Side-chain choices for a minibinder against a peptidyl-prolyl cis-trans isomerase

The site on this peptidyl-prolyl cis-trans isomerase mixes aromatic and aliphatic side chains with charged groups and exposed loop backbone. A binder has to cover the oily parts without leaving the polar ones cut off from both water and hydrogen-bond partners. All structures and outcomes here were computed rather than measured, so real binding may differ.

Target sequence: MRTGQFFVFLFSLLAVFTSVDAKKKKVDKTVTSRVYFDIEIDGKPEGRIEFDLYGKQVPKTAENFRALCTGEKGVGQSGKPLWYKGSSFHRVIPGFMCQGGDFTMGNGMGGESIYGEKFPDENFGLKHSKPYLLSMANSGPDSNGSQFFITVDKTPWLNGRHVVFGRVSKGIDVVKKIEAVGSQSGTTSKKVVIADSGELPLEKEEGATTEKEQEL

Starting 67-residue binder: SEEAIVEMVEGMNPEQVVELANELMREQGFNRNGSEKLNAEDFDDEEIEIMRKFAIKQLIRMYRAAQ

Modelled complex:
Amino acid sequence: MRTGQFFVFLFSLLAVFTSVDAKKKKVDKTVTSRVYFDIEIDGKPEGRIEFDLYGKQVPKTAENFRALCTGEKGVGQSGKPLWYKGSSFHRVIPGFMCQGGDFTMGNGMGGESIYGEKFPDENFGLKHSKPYLLSMANSGPDSNGSQFFITVDKTPWLNGRHVVFGRVSKGIDVVKKIEAVGSQSGTTSKKVVIADSGELPLEKEEGATTEKEQEL
Amino acid sequence: SEEAIVEMVEGMNPEQVVELANELMREQGFNRNGSEKLNAEDFDDEEIEIMRKFAIKQLIRMYRAAQ
């Protein structure tokens, strides 16, 4: 961004009032599936990110991500595999988020869900209340495809606009490596590729307690 | 300067902070085609302060990149 454009930002003002009071809504953080990405940066393996998916709160959204990790749905309407393997993180902004999942165009203009090109916002019960959450990227209301982002900070301004559906359960160090090659524009200085993706066994130790928590 | 950025954003009221966040998201290409604006009344004081700190950090990063 140029300095002059930067100052134009500083003269922007005005918010349209819309009162939203959805406090005390109960959410169900039951983990229904676990998935992973194996990450390469400029062709070098950097490690695995593991995710917990909240398929009780957002069953359709969680199932889409799970199936896109395994590739089990085959070829989509675009003629490309419905599969995160081989796709990249194309937009990474340090201090904000790491975005990927565009396996049709690779640039943020594409992607496809297992349900067709796009599917509705399922609900906004889970909030962007902490770093390292999974949330759906979109191009407006009810435009979820396959693109997602991993937060690296609290992003409450995304609440009600992006569907949170999971979290990083392991491999935060790998997410930080991805973050480190990003930039203010979101372009990456090194190519970040999901070299492999898939599903992990769900561990049900000691009657694994369903994680239910009020989000802020 | 970076100090000027901090002073400017620290002086913003909640509505100005939210509008700055809206502009930063648009400039960073986030949610480009479905740009529903954030409204300050949707956020409590703590959330506004999180947004203020985020905006300061992002503006400083942008300033440094433009040097």
């Amino acid at each position: 961004m140029r300095t002059g454009q930067f100052f134009v930002f500083l003269f922007s003002l005005l918010a349209v009032f819309t009162s939203v009071d959805a406090k005390k809504k109960k959410v169900d953080k039951t983990v229904t599936s676990r998935v992973y990405f194996d990450i390469e940066i400029d062709g070098k393996p950097e490690g695995r990110i593991e995710f917990d998916l909240y398929g009780k709160q957002v069953p359709k959204t969680a199932e889409n991500f799970r199936a896109l990790c395994t590739g089990e749905k085959g070829v989509g309407q675009s003629g490309k595999p419905l599969w995160y393997k081989g796709s990249s993180f194309h937009r990474v902004i340090p201090g904000f988020m790491c975005q990927g999942g565009d396996f049709t165009m690779g640039n943020g203009m594409g992607g496809e869900s297992i349900y067709g090109e796009k599917f509705p916002d399922e609900n906004f019960g889970l909030k962007h209340s902490k770093p390292y959450l999974l949330s759906m990227a979109n191009s407006g209301p009810d435009s979820n495809g396959s693109q997602f982002f991993i937060t690296v900070d609290k992003t409450p301004w995304l609440n009600g606009r992006h569907v949170v559906f999971g979290r990083v359960s392991k491999g935060i160090d790998v997410v930080k490596k991805i973050e480190a090659v990003g930039s203010q524009s979101g372009t990456t200085s090194k190519k970040v590729v999901i070299a492999d993706s898939g599903e992990l066994p769900l561990e049900k130790e000691e009657g694994a307690t369903t994680e239910k928590e009020q989000e802020l | 300067s970076e100090e000027a950025i901090v002073e400017m954003v620290e002086g913003m009221n909640p509505e100005q902070v939210v509008e700055l966040a809206n502009e930063l998201m648009r400039e960073q290409g986030f949610n480009r085609n479905g740009s529903e604006k954030l409204n300050a009344e949707d956020f409590d004081d703590e959330e506004i302060e999180i947004m203020r700190k985020f905006a300061i950090k992002q503006l400083i990063r942008m300033y440094r990149a433009a040097q």

Each step was made on the working design, meaning the best so far, and compared with it. Substituted positions always belong to the binder.

Step 1 changed glutamate 15 to leucine and glutamine 28 to tyrosine, both in helix 2, and was expected to enhance affinity greatly. Tyr28 kept the backbone hydrogen bond to target Arg91 and the contact with Ile93, while also reaching the target's Phe96 and hydrogen bonding to its Gln184. Position 15 had no steady contact either way, making the ring the likelier cause, although the pose also shifted. Both substitutions were kept.

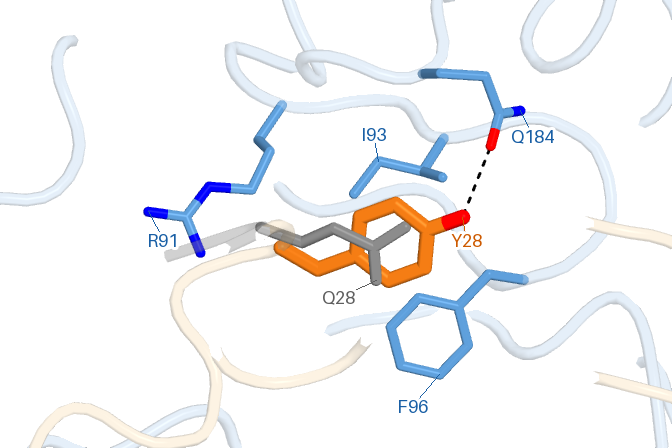
Glutamine 28 to tyrosine, with the old side chain gray, the new one orange, and target Arg91, Ile93, Phe96 and Gln184 blue. Only one of the repeated predictions is pictured each time, with dashes for its possible hydrogen bonds; the discussion ignores those that don't recur across predictions.

Step 2, methionine 25 to glutamate with leucine 38 to methionine, was computed to be strongly unfavorable. Met25 in helix 2 had rested against target Phe96 and Trp157, and Leu38 in the loop against that same tryptophan. The variant could not be placed reliably, perhaps because a carboxylate is costly to bury against aromatic rings.

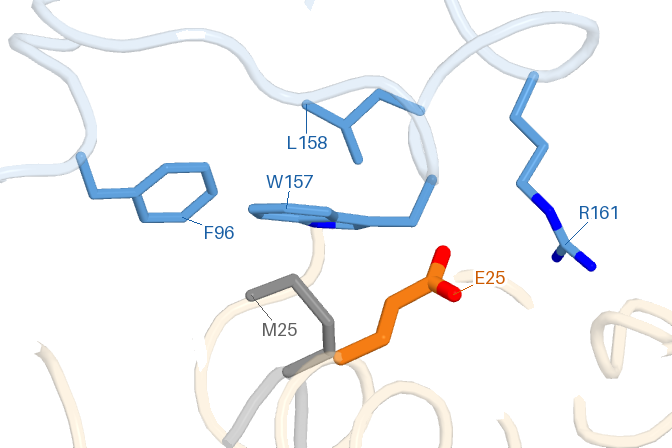
Methionine 25 to glutamate, with target Phe96, Trp157, Leu158 and Arg161.

In step 3, tyrosine 28 to arginine and methionine 62 to phenylalanine were expected to reduce affinity sharply. Arg28 held none of the tyrosine's contacts, whereas position 62 in helix 3 still met target Gln184. The binder shifted and lost its backbone hydrogen bonds to target Arg161. Repulsion between the new arginine and target Arg91 may have contributed.

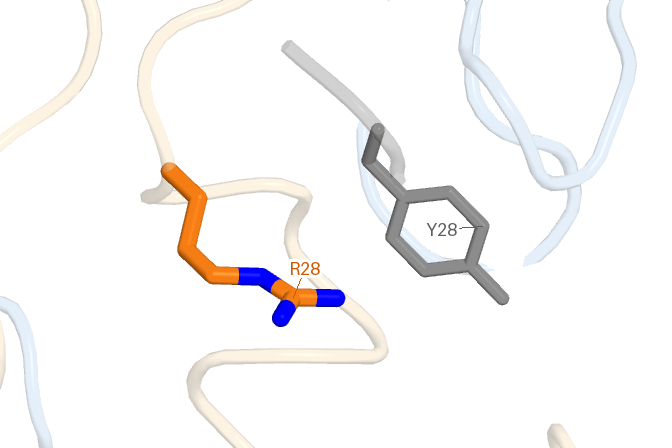
Tyrosine 28 to arginine, with the old binder laid onto the new pose.

Step 4 combined glutamate 36 to leucine with arginine 61 to tryptophan, and the computed effect was very unfavorable. Loop position 36 traded its backbone hydrogen bond to target Arg161 for simple packing, while position 61 in helix 3 stayed against target Pro94 and Gln184. Either the missing bond or the bulky indole could have been responsible.

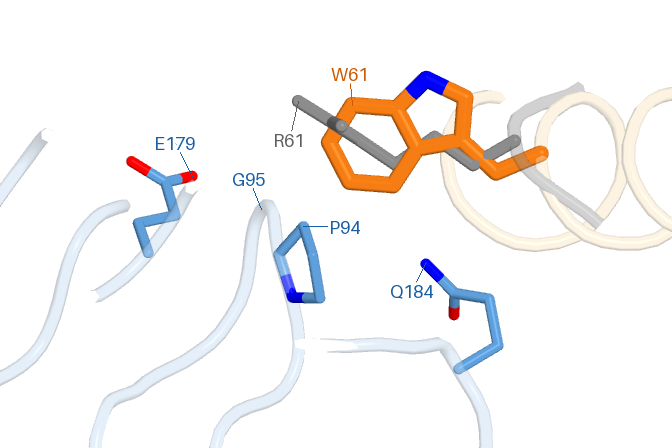
Arginine 61 to tryptophan, with target Pro94, Gly95, Glu179 and Gln184.

Phenylalanine 30 to arginine and methionine 51 to glycine, in step 5, were expected to reduce affinity greatly. Phe30 had reached from the loop into a target pocket formed by Phe96, Met97, Phe149, Leu158 and His162, and Met51 had leaned on target Trp157. No dependable pose emerged. A charge probably suited that pocket poorly, and glycine may also have loosened helix 3.

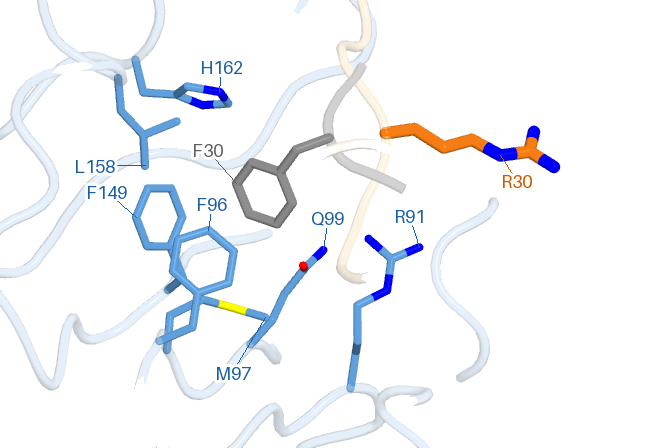
Phenylalanine 30 to arginine, laid onto the earlier pose, with target Phe96, Met97, Phe149, Leu158 and His162.

Step 6 returned leucine 15 to glutamate and changed alanine 21 to isoleucine, which together were computed to be favorable. Ile21 in helix 2 reached target Trp157, which alanine had not, while position 15 still had no steady partner. The extra hydrophobic cover plausibly outweighed a lost backbone hydrogen bond between binder Lys37 and target Arg161. This became the working design.

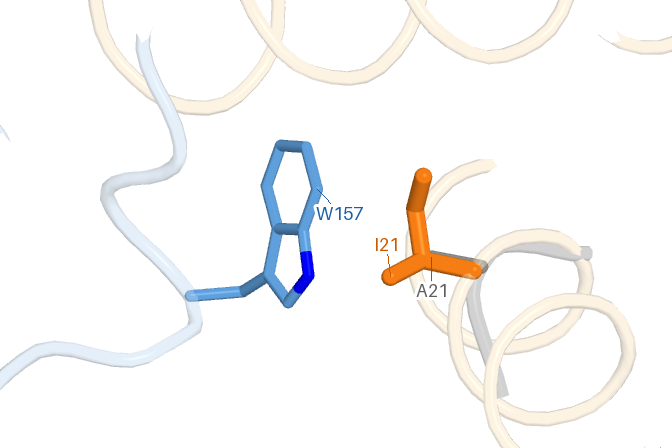
Alanine 21 to isoleucine, with target Trp157.

Step 7 made two loop substitutions, asparagine 31 to isoleucine and glycine 34 to glutamate, and was expected to enhance affinity. Neither old residue had a steady contact, and of the new ones only Ile31 grazed the target, at Arg161. Binder Arg32 gained contact with target Ser139, while binder Gly29 lost a backbone hydrogen bond to target Arg91. These contacts did not clearly explain the gain. Both substitutions were carried forward.

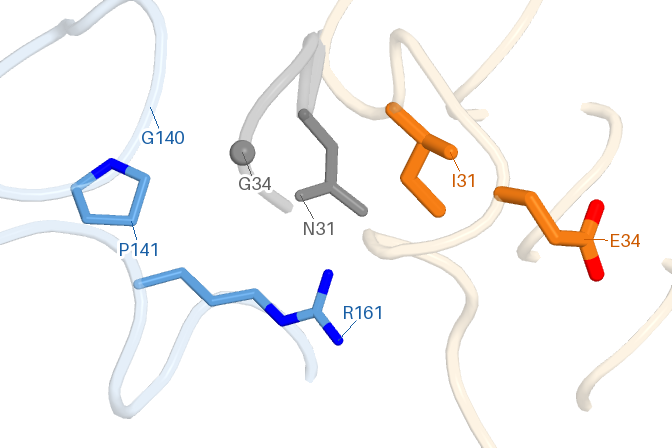
Asparagine 31 to isoleucine and glycine 34 to glutamate, with target Gly140, Pro141 and Arg161.

In step 8, methionine 51 to tyrosine and glutamine 58 to aspartate, both in helix 3, were computed to be highly unfavorable. Gln58 had hydrogen bonded to the target's Pro94 backbone and Gln184, and the shorter aspartate made neither bond. Tyr51 touched target Pro156 as well as Trp157, but binder Glu47 and Phe43 lost their respective contacts with those residues, suggesting crowding.

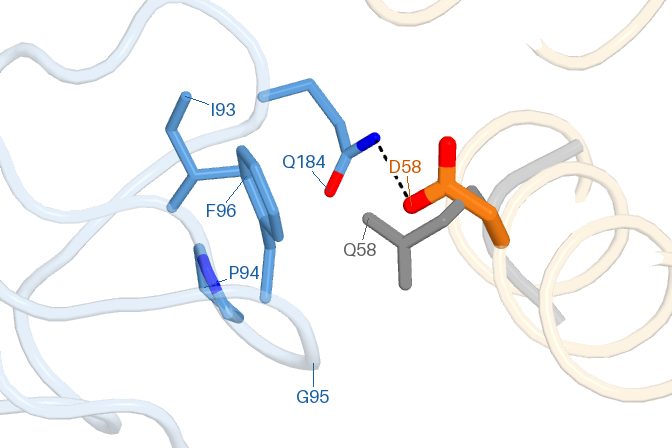
Glutamine 58 to aspartate, with target Ile93, Pro94, Gly95, Phe96 and Gln184.

Step 9, glutamate 27 to tyrosine with lysine 37 to leucine, left expected affinity about the same. Tyr27 gave helix 2 a new contact with target Ser185, and loop position 37 still only brushed target Arg161. A ring against a small polar residue may have buried too little to matter. Neither substitution was kept.

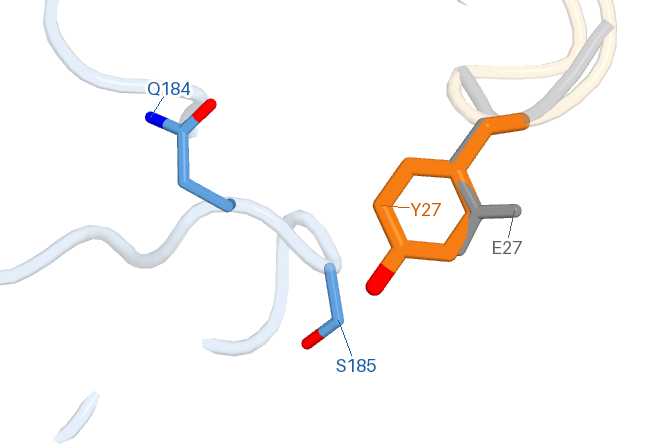
Glutamate 27 to tyrosine, with target Gln184 and Ser185.

Step 10 changed tyrosine 28 to glutamine and glutamate 36 to histidine, and was expected to reduce affinity. Both positions retained their backbone hydrogen bonds, but Gln28 no longer reached target Phe96 or Gln184. That supported the reading of step 1, although the tyrosine was again not tested alone.

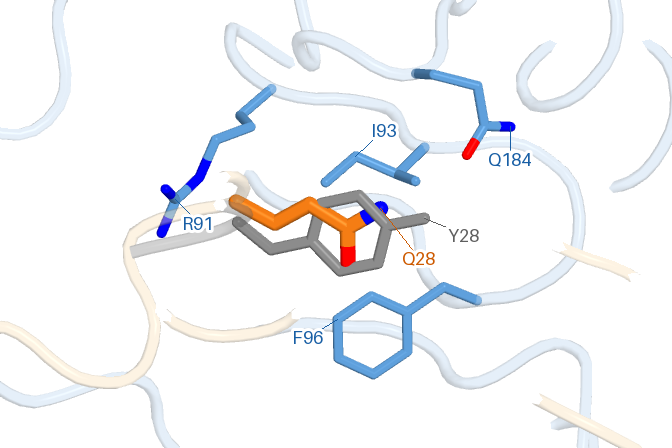
Tyrosine 28 to glutamine, with target Arg91, Ile93, Phe96 and Gln184.

Glutamate 27 to aspartate and leucine 38 to alanine, in step 11, were computed to be roughly neutral and were not adopted. Neither acid at position 27 engaged the target steadily. Ala38 gave up most of the contact with target Trp157, possibly offset by a new hydrogen bond from binder Lys57 to the backbone of target Gly95.

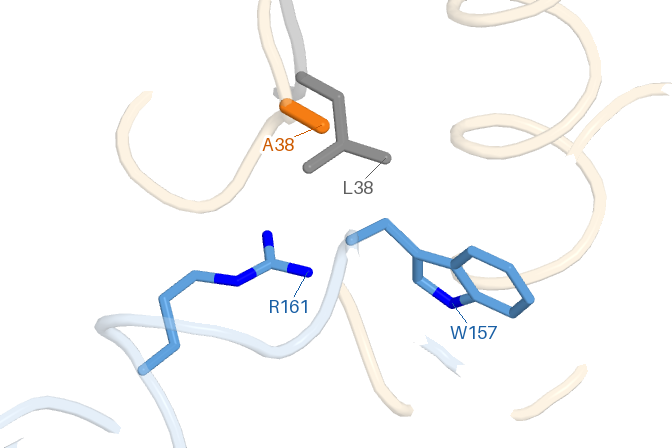
Leucine 38 to alanine, with target Trp157 and Arg161.

Step 12 paired glutamate 27 to tyrosine with methionine 62 to phenylalanine, with little change in predicted affinity. Tyr27 only skimmed target Gln184 and Ser185, and Phe62 met that glutamine as methionine had. This polar edge apparently offered rings little, and the working design stood.

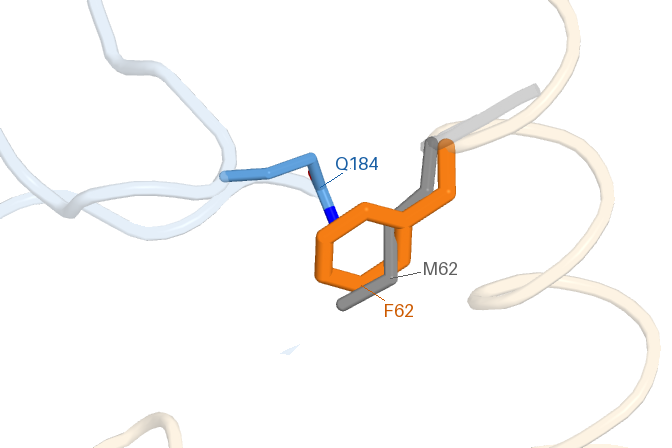
Methionine 62 to phenylalanine, with target Gln184.

In step 13, glutamate 36 to aspartate with methionine 62 to phenylalanine was computed to be about neutral and was set aside. Asp36 preserved the backbone hydrogen bond to target Arg161, and Phe62 again lay against target Gln184. This repeated tolerance of Phe62 pointed to Arg28 as the likelier problem in step 3.

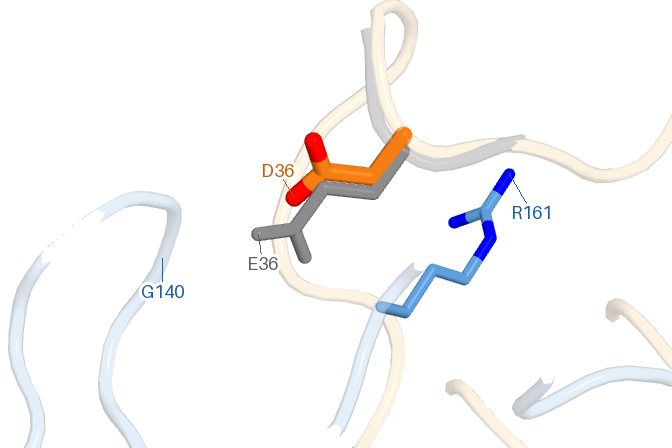
Glutamate 36 to aspartate, with target Gly140 and Arg161.

Step 14, leucine 38 to aspartate with methionine 51 to tryptophan, was expected to reduce affinity substantially. Position 38 left target Trp157 for a salt bridge with target Arg161. Trp51 still touched target Trp157, but the pose moved, and binder Phe43 and Glu47 lost the same contacts as in step 8. Excess bulk at 51 fitted both results, though a charge at 38 may have added to the cost.

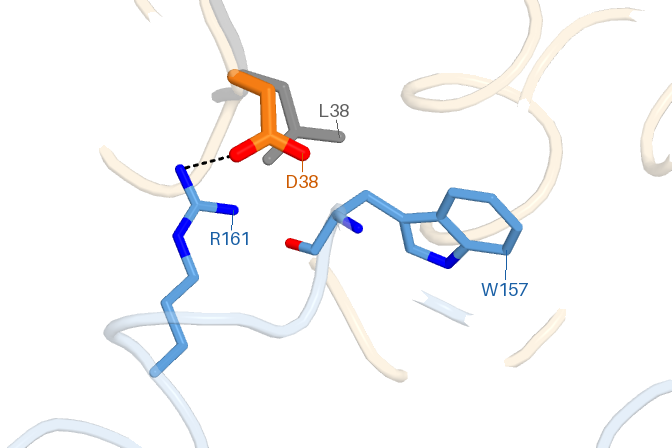
Leucine 38 to aspartate, with the old binder laid onto the new pose beside target Trp157 and Arg161.

For step 15, glutamate 27 to tyrosine and glutamate 46 to aspartate, expected affinity was essentially unchanged. Tyr27 again met target Ser185, and position 46 in helix 3 had no steady partner before or after. A new hydrogen bond from binder Arg32 to the backbone of target Asn138 brought no evident benefit, and the pair was dropped.

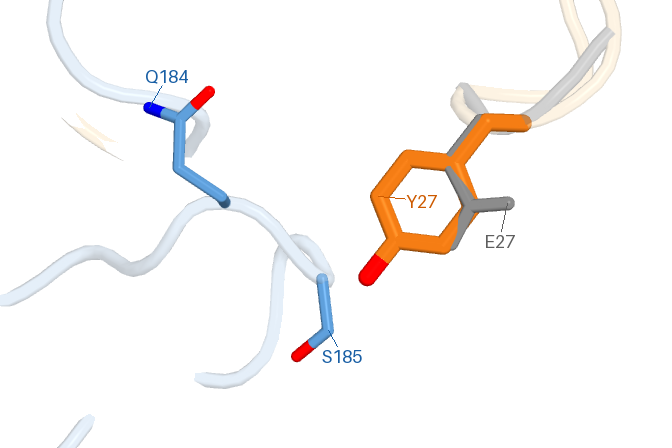
Glutamate 27 to tyrosine, beside target Gln184 and Ser185.

Step 16 changed glutamate 47 to tryptophan and glutamine 58 to serine, a helix 3 pair computed to be strongly unfavorable. Trp47 kept the contact with target Pro156 and added target Asn159, but Ser58 lost the glutamine's hydrogen bonds. As in step 8, a short side chain seemed unable to span the gap, though the tryptophan could share the blame.

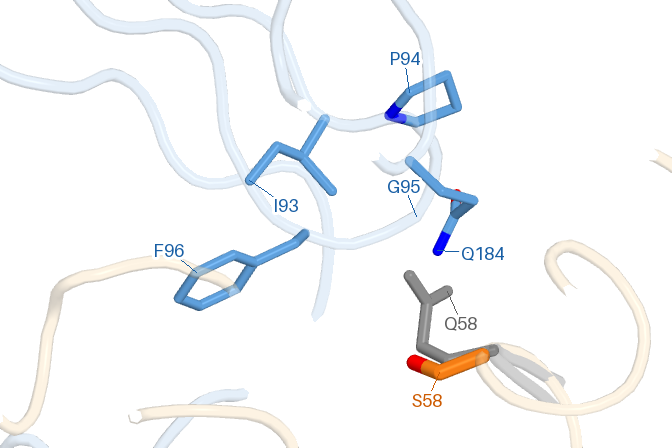
Glutamine 58 to serine, with target Ile93, Pro94, Gly95, Phe96 and Gln184.

The best design overall came from step 7 and differed from the start by Ile21, Tyr28, Ile31 and Glu34. Its interface was modelled with confidence, and it was computed to be far more favorable than the starting binder.

Final sequence: SEEAIVEMVEGMNPEQVVELINELMREYGFIRNESEKLNAEDFDDEEIEIMRKFAIKQLIRMYRAAQ

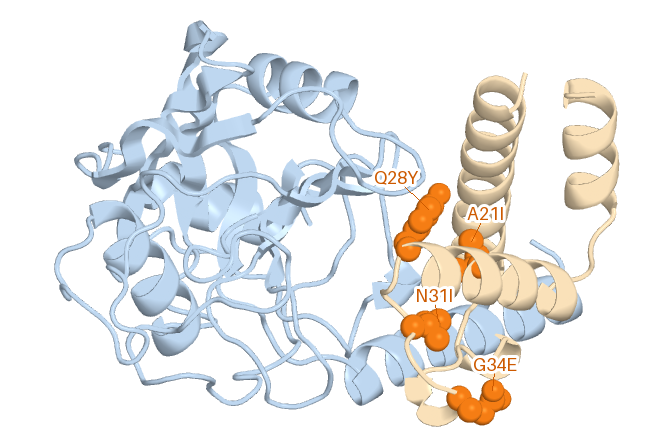
The final complex, with the target pale blue, the binder pale orange and side chains that differ from the start as orange spheres.

The predictions favored a hydrophobic center, with binder Phe30 in the pocket around target Phe96, Met97 and Phe149, and binder Ile21, Met25, Phe43, Met51 and Phe54 around target Trp157. Beside it, they favored residues with the reach to both pack and hydrogen bond, namely tyrosine at binder position 28 and glutamine at 58, along with a backbone hydrogen bond from position 36 to target Arg161. Binder positions 27, 37, 46 and 62 appeared tolerant, and 38 accepted alanine. Although every substitution came paired with another, the predictions argued against charges at 25, 28, 30 or 38, glycine or large rings at 51, short side chains at 58, and leucine at 36 combined with tryptophan at 61.